# Tuning an antibody Fv against a USP8 dimerisation domain-containing protein

The starting design is an antibody Fv that sits across a helical face and the neighbouring loops of a USP8 dimerisation domain-containing protein from Amniota.

Target: MPAVASVPKELYLCTSLKDLNKKTEIKAEKTSTKNYVQSALKIFKAAEECRLDRDEEKAYVLYMKYVTVYNLIKKRPDFKQQQDYFHSILGPTNIKKAIEEAERLSESLKLRYV

Starting design: VH: QVQLVQSGAEVKKPGSSVKVSCKASGGTDSIVSFSWVRQAPGQGLEWMGRIILIISSANYAQKFQGRVTITADESTSTAYMELSSLRSEDTAVYYCASLEIFPGADLTIVEIWGQGTMVTVSS VL: DIQMTQSPSSLSASVGDRVTITCRASQGIYSALAWYQQKPGKAPKLLIYDASKLATGVPSRFSGSGSGTDFTFTISSLQPEDIATYYCQQKYGGLRTFGGGTKVEIK

A model of the two together, with the target as the first chain:
Amino acid sequence: MPAVASVPKELYLCTSLKDLNKKTEIKAEKTSTKNYVQSALKIFKAAEECRLDRDEEKAYVLYMKYVTVYNLIKKRPDFKQQQDYFHSILGPTNIKKAIEEAERLSESLKLRYV
Amino acid sequence: QVQLVQSGAEVKKPGSSVKVSCKASGGTDSIVSFSWVRQAPGQGLEWMGRIILIISSANYAQKFQGRVTITADESTSTAYMELSSLRSEDTAVYYCASLEIFPGADLTIVEIWGQGTMVTVSS
Amino acid sequence: DIQMTQSPSSLSASVGDRVTITCRASQGIYSALAWYQQKPGKAPKLLIYDASKLATGVPSRFSGSGSGTDFTFTISSLQPEDIATYYCQQKYGGLRTFGGGTKVEIK
């Protein structure tokens, strides 16, 4: 018998990428930049677990949340004053990976939602 | 390094419920999720469920759906597993495990296990 | 839930032997598969994740391969400290299922 091909997890969160993108929205919070950076790192780590699980919808949402929080943090005055410190925690490696994975997942999900 | 300490052994009657705790210490900010696994005497490992902390999203094995609830309290770094409608077949050691993920050029995954909690269900 | 069929259920080998354990998933799971080692009276220890990637601190004599439905775990040269029961676990889609386990003994 031919081998059974691997497939991604069944779609369960949304019926379109447009609706999935609504789940990536982040409410602005009045918290310190340090707390925001820590929360962002936790979001990225959860995205990584979902990626290993092949849960594309949840992974996409979490990577996009990370990208969104990263861009919000970069605009803060105290981030600019401690840029090397916060970049070492957030890391250009993590943001690059989050963007690349979000793009890959968006292309995959567009095809799957058709 | 993260350490997981579970609540003590319990003896329960059929039909009752048990709630096992799993308290994490040492570097707990790195924990992404908690899993619960049980092992009946002389038997293999049986996965029960997992919760991802930041989104409070739990998944359960079909066998336990409706009887198991997994929760976590991030302020105390403690995970909980509650199993209801206990039967003698639920006699087992119950383990919690934490998953830590360290991003980087080479992804690092660390999984730490608790000491286990013996739950005995007898009439 | 995805079922995992692990074989053999037990084996005996000599120190230095190559040991091979297999798992088959009831459906495709890509490479979402882990291998665990459990010694008597101890909690399990993760050896391999994502089918072939070694967990931190795991000796290189342990390896894994496969994708889709068929997976293989190999100890290239069995050592006395490798006496244990080994389990595969599928991790596809946020659900997990252990295989039945393989008890490895030294002749």

Residues are numbered sequentially along each chain, not by an antibody scheme. Heavy-chain Val32, Ile54, Leu99, Ile101 and Pro103 cover the target helix from Lys42 to Glu49. Heavy-chain Arg50 and light-chain Arg96 both form salt bridges with target Glu49 and Asp53, while light-chain Tyr30 and Tyr92 lie against target Arg54 and the loop from Ser6 to Lys9. All structures and binding changes here are computed, with nothing measured in the lab.

## Trial 1: heavy-chain V32M + light-chain G93W

The predicted effect is strongly negative. Heavy-chain Val32 normally rests against target Lys45, Ala46 and Glu49, and the backbone of light-chain Gly93 hydrogen-bonds to target Lys9 and Asp53. The variant cannot be placed reliably, so its contacts are unknown. Both swaps add bulk at close quarters, which suggests crowding, but neither can be blamed individually.

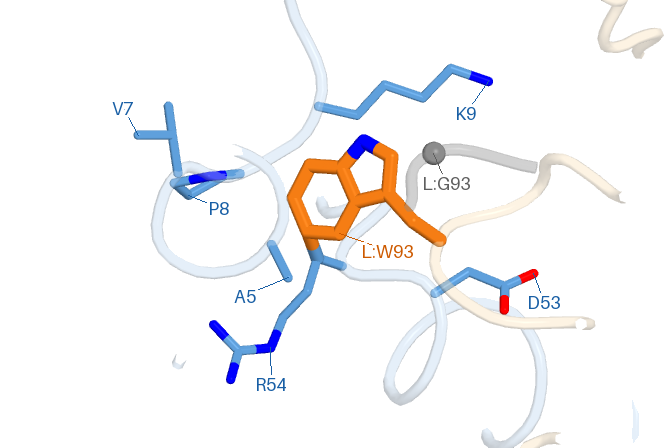
Light-chain G93W near target Pro8, Lys9, Asp53 and Arg54, with the old residue in gray, the new one in orange and the target in blue. Dashes in these pictures mark polar contacts in a single prediction; the text goes by what most predictions agree on, which may be fewer bonds.

## Trial 2: heavy-chain E100L

Predicted binding is reduced. Neither glutamate nor leucine keeps a contact with the target, but the adjacent heavy-chain Ile101 loses touch with target Glu48. Glu100 may therefore help shape its loop, CDR-H3. The starting sequence remains the working design.

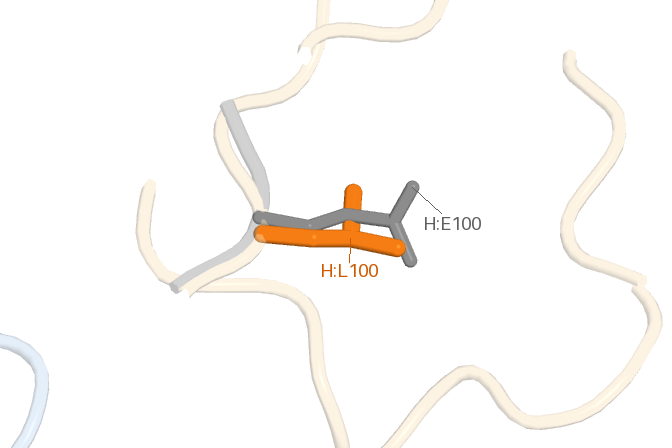
Heavy-chain E100L, with no target residue close enough to draw.

## Trial 3: light-chain S31T

The modelled interface improves, and the swap joins the working design. Serine and threonine both hydrogen-bond to target Arg54, so the contacts do not explain the gain. Threonine's branched side chain might hold the hydroxyl more steadily.

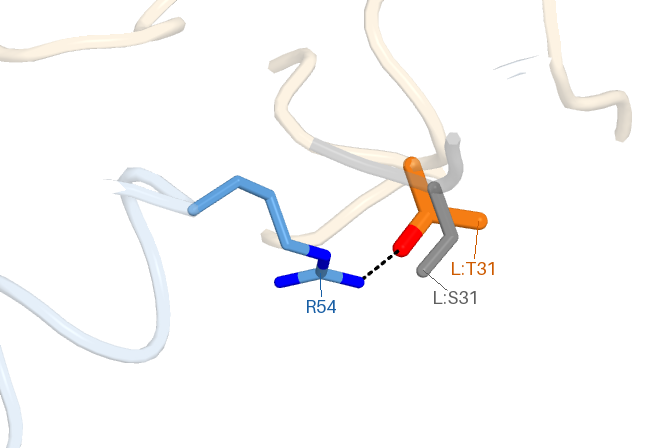
Light-chain S31T beside target Arg54.

## Trial 4: heavy-chain I54D

This swap is heavily disfavored by the calculation. Ile54 nestles against target Lys42 and Ile43, whereas the aspartate variant has no dependable binding geometry. Although a lysine is nearby, this site probably needs nonpolar contact with its hydrocarbon stem and the adjoining isoleucine. A short carboxylate offers little of that and is costly to take out of water.

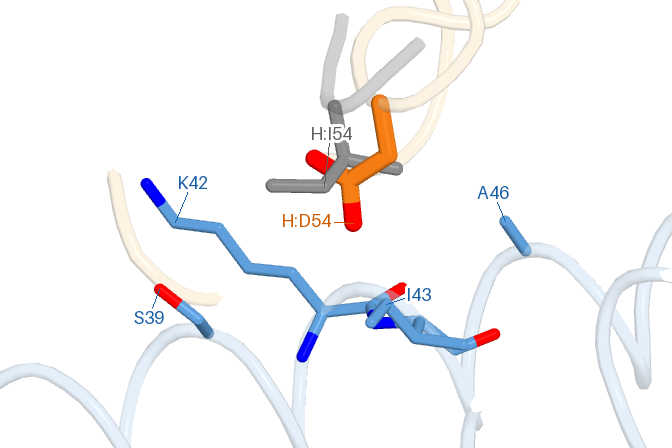
Heavy-chain I54D with target Ser39, Lys42, Ile43 and Ala46.

## Trial 5: light-chain D50R

The modelled interface deteriorates sharply. Asp50 forms a salt bridge with target Arg54 in the working design, and with the charge reversed, the position of the Fv becomes uncertain. Repulsion between the arginines is a likely cause, though the added length could also matter.

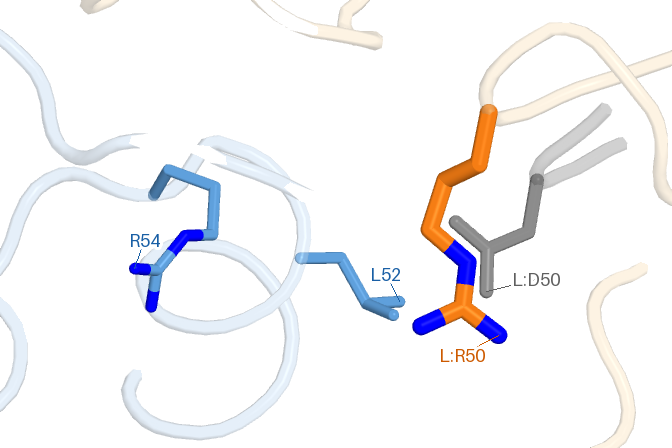
Light-chain D50R near target Leu52 and Arg54.

## Trial 6: heavy-chain T108K

The predicted effect is positive, so Lys108 is carried forward. Neither residue consistently reaches the target, leaving the reason unclear. The salt bridge between light-chain Asp50 and target Arg54 disappears here, which suggests that D50R does more harm than simply removing that bridge.

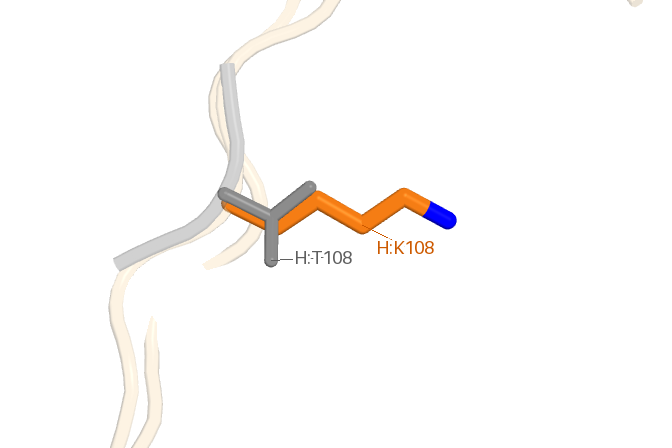
Heavy-chain T108K, with no target residue within drawing range.

## Trial 7: heavy-chain T28S

This swap is expected to hurt and is dropped. The CDR-H1 position makes no lasting target contact with either side chain. The backbone of heavy-chain Ile101 gains a hydrogen bond to target Lys45, but that does not account for the decline.

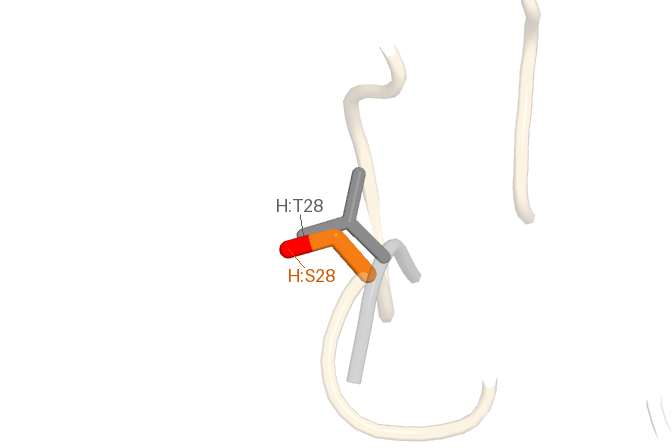
Heavy-chain T28S, with no target residue near enough to show.

## Trial 8: heavy-chain L99R + light-chain Y92R

The pair is disfavored by the calculation. Heavy-chain Arg99 keeps the leucine's contact with target Glu49 and adds a salt bridge to it. Light-chain Arg92 pairs with target Glu10, but gives up the tyrosine's hydrogen bonds to the target backbone at Val7, Pro8 and Lys9, along with its packing against Lys9 and Arg54.

Light-chain Ile29 and Tyr30 also lose backbone hydrogen bonds to target Ser6, and light-chain Thr69 parts from target Val4. A looser hold on this loop plausibly outweighs the new charge pairs, although neither swap is tested alone. Both are discarded.

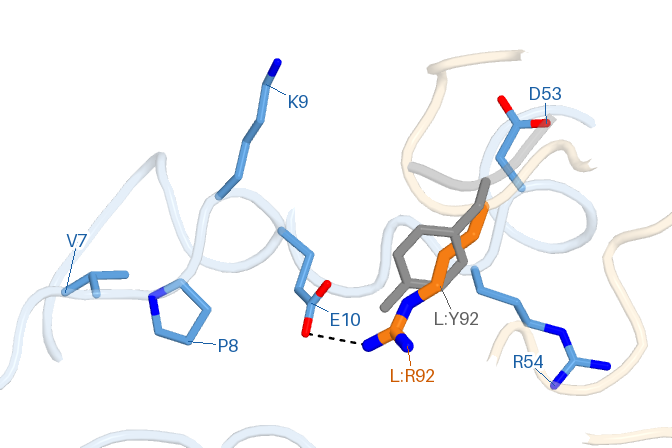
Light-chain Y92R with target Val7 through Glu10, Asp53 and Arg54.

## Trial 9: heavy-chain A105P

Predicted binding is essentially unchanged. Neither alanine nor proline holds a contact with the target, and CDR-H3 appears to tolerate proline's restricted backbone here. The working design stays as it is.

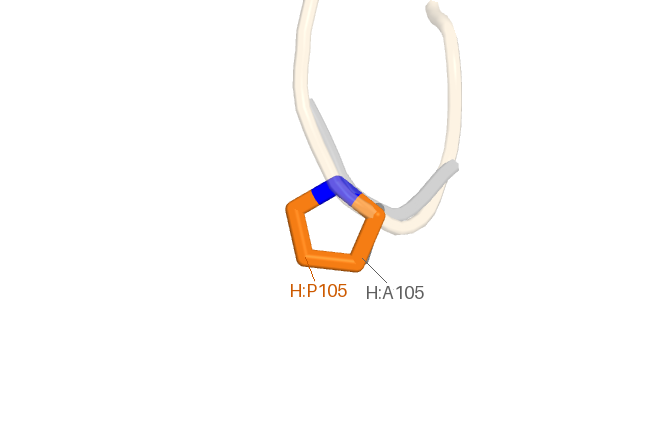
Heavy-chain A105P, with no target residue in range.

## Trial 10: heavy-chain V110T

The modelled interface deteriorates, so valine stays. Neither side chain steadily engages the target, and the contacts offer no explanation. Because threonine is nearly valine's shape, its polar hydroxyl may be unsettling the base of CDR-H3.

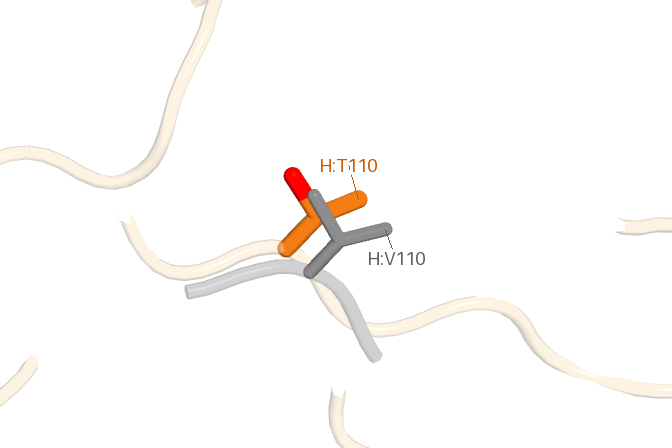
Heavy-chain V110T, with no target residue close enough to appear.

## Trial 11: heavy-chain E100L

On a working design that now carries light-chain Thr31 and heavy-chain Lys108, predicted binding is greatly reduced. Position 100 again has no persistent target contact before or after. Elsewhere, heavy-chain Ile101 gains a backbone hydrogen bond to target Lys45, light-chain Asp50 regains its bridge to target Arg54, and light-chain Tyr92 settles against target Val7. These additions do not explain the loss, but the two results for E100L point to an indirect role for the glutamate, perhaps through loop shape or charge.

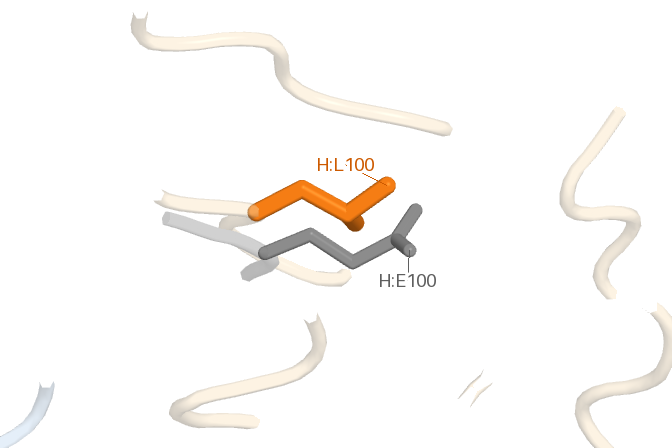
Heavy-chain E100L, again with no target residue near enough to draw.

## Trial 12: heavy-chain S30D + I101G

Together these swaps are expected to hurt badly. Ser30 only grazes target Lys45, while Ile101 lies against target Glu48 and Glu49. No trustworthy complex emerges for the variant. Glycine removes a packing side chain and could loosen the loop, but its effect cannot be separated from that of the new aspartate.

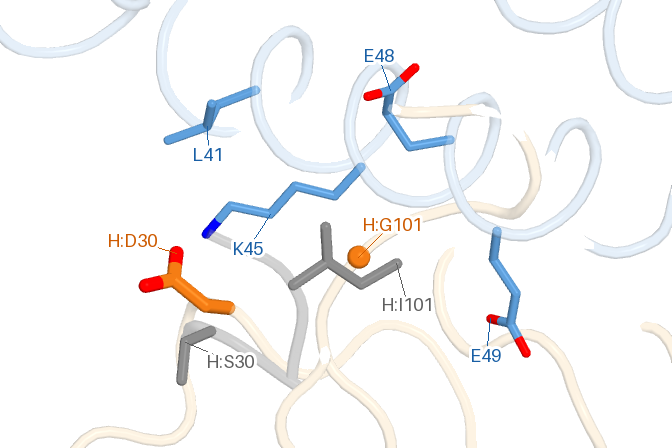
Heavy-chain S30D + I101G laid onto the earlier design's pose, with target Leu41, Lys45, Glu48 and Glu49.

## Trial 13: heavy-chain A105P + light-chain R96H

Predicted binding is improved, and both swaps enter the working design. Heavy-chain position 105 still makes no regular target contact. Light-chain His96 replaces the arginine's salt bridges to target Glu49 and Asp53 with a hydrogen bond to Asp53. Light-chain Ala32 now meets that same aspartate, while light-chain Ile29 loses its backbone hydrogen bond to target Ser6.

Since A105P alone is neutral on the same background, R96H is the likelier source of the gain, though the two may cooperate. A more compact partner may let the light chain fit closer around target Asp53, with heavy-chain Arg50 still balancing both acids.

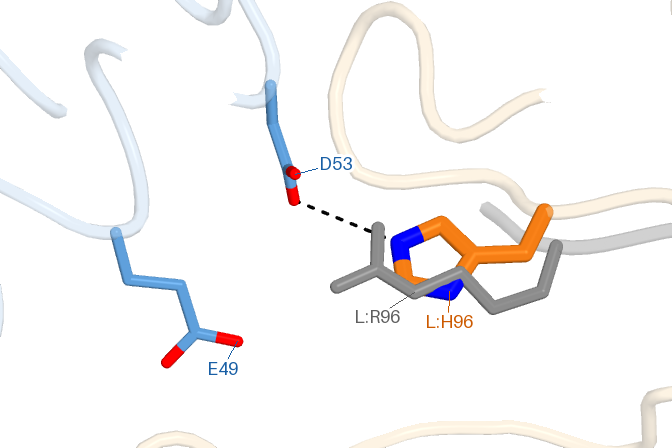
Light-chain R96H with target Glu49 and Asp53.

## Trial 14: light-chain H96Y

The predicted effect is about neutral, and histidine stays. Tyrosine keeps the hydrogen bond to target Asp53 and also leans against it, while light-chain Ala32 loses its contact there. Heavy-chain Arg50 stops packing against target Glu49 and comes near the like-charged target Lys58. These changes may cancel, leaving either hydrogen-bonding ring acceptable.

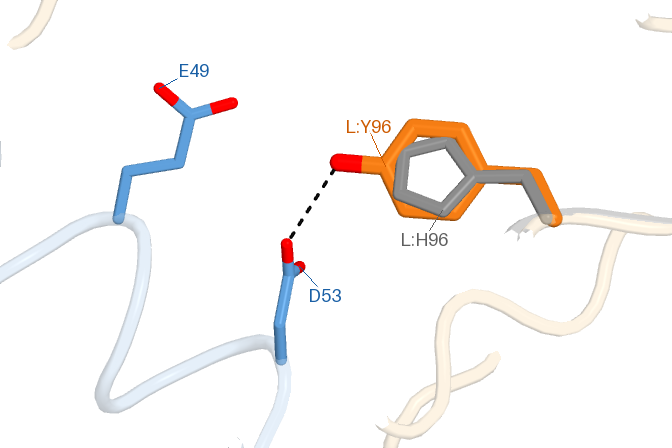
Light-chain H96Y beside target Glu49 and Asp53.

## What this target wants from a binder

The best design comes from trial 13 and carries heavy-chain A105P + T108K with light-chain S31T + R96H. Its predicted binding is greatly improved over the start, and the interface is modelled with confidence.

Final design: VH: QVQLVQSGAEVKKPGSSVKVSCKASGGTDSIVSFSWVRQAPGQGLEWMGRIILIISSANYAQKFQGRVTITADESTSTAYMELSSLRSEDTAVYYCASLEIFPGPDLKIVEIWGQGTMVTVSS VL: DIQMTQSPSSLSASVGDRVTITCRASQGIYTALAWYQQKPGKAPKLLIYDASKLATGVPSRFSGSGSGTDFTFTISSLQPEDIATYYCQQKYGGLHTFGGGTKVEIK

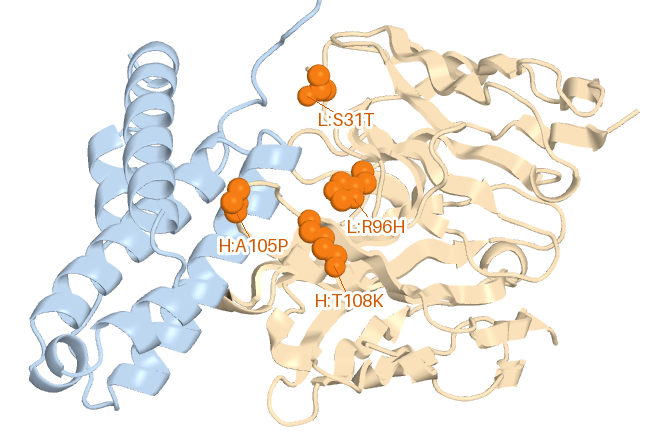
The whole final complex, with the target in pale blue, the binder in pale orange and the side chains that differ from the start as orange spheres.

On the target's helical face, the predictions favor nonpolar cover from heavy-chain Val32, Ile54, Ile55, Leu99, Ile101 and Pro103, of which only Ile54 is tested alone. Target Glu49 and Asp53 take polar partners: charge from heavy-chain Arg50, a hydroxyl from heavy-chain Ser33, and histidine or tyrosine at light-chain 96. Around the target's N-terminal loop and Arg54, the favored light chain has aromatic Tyr30 and Tyr92, hydrogen-bonding Thr31 and small Gly93. Away from direct contact, the calculation prefers heavy-chain Thr28, Glu100, Lys108 and Val110.

The predictions argue against aspartate at heavy-chain 54 and arginine at light-chain 50. With less certainty about the individual swaps, they also disfavor enlarging the close-fitting residues, stripping side chains from the helix contact, and trading established packing and backbone hydrogen bonds for extra salt bridges.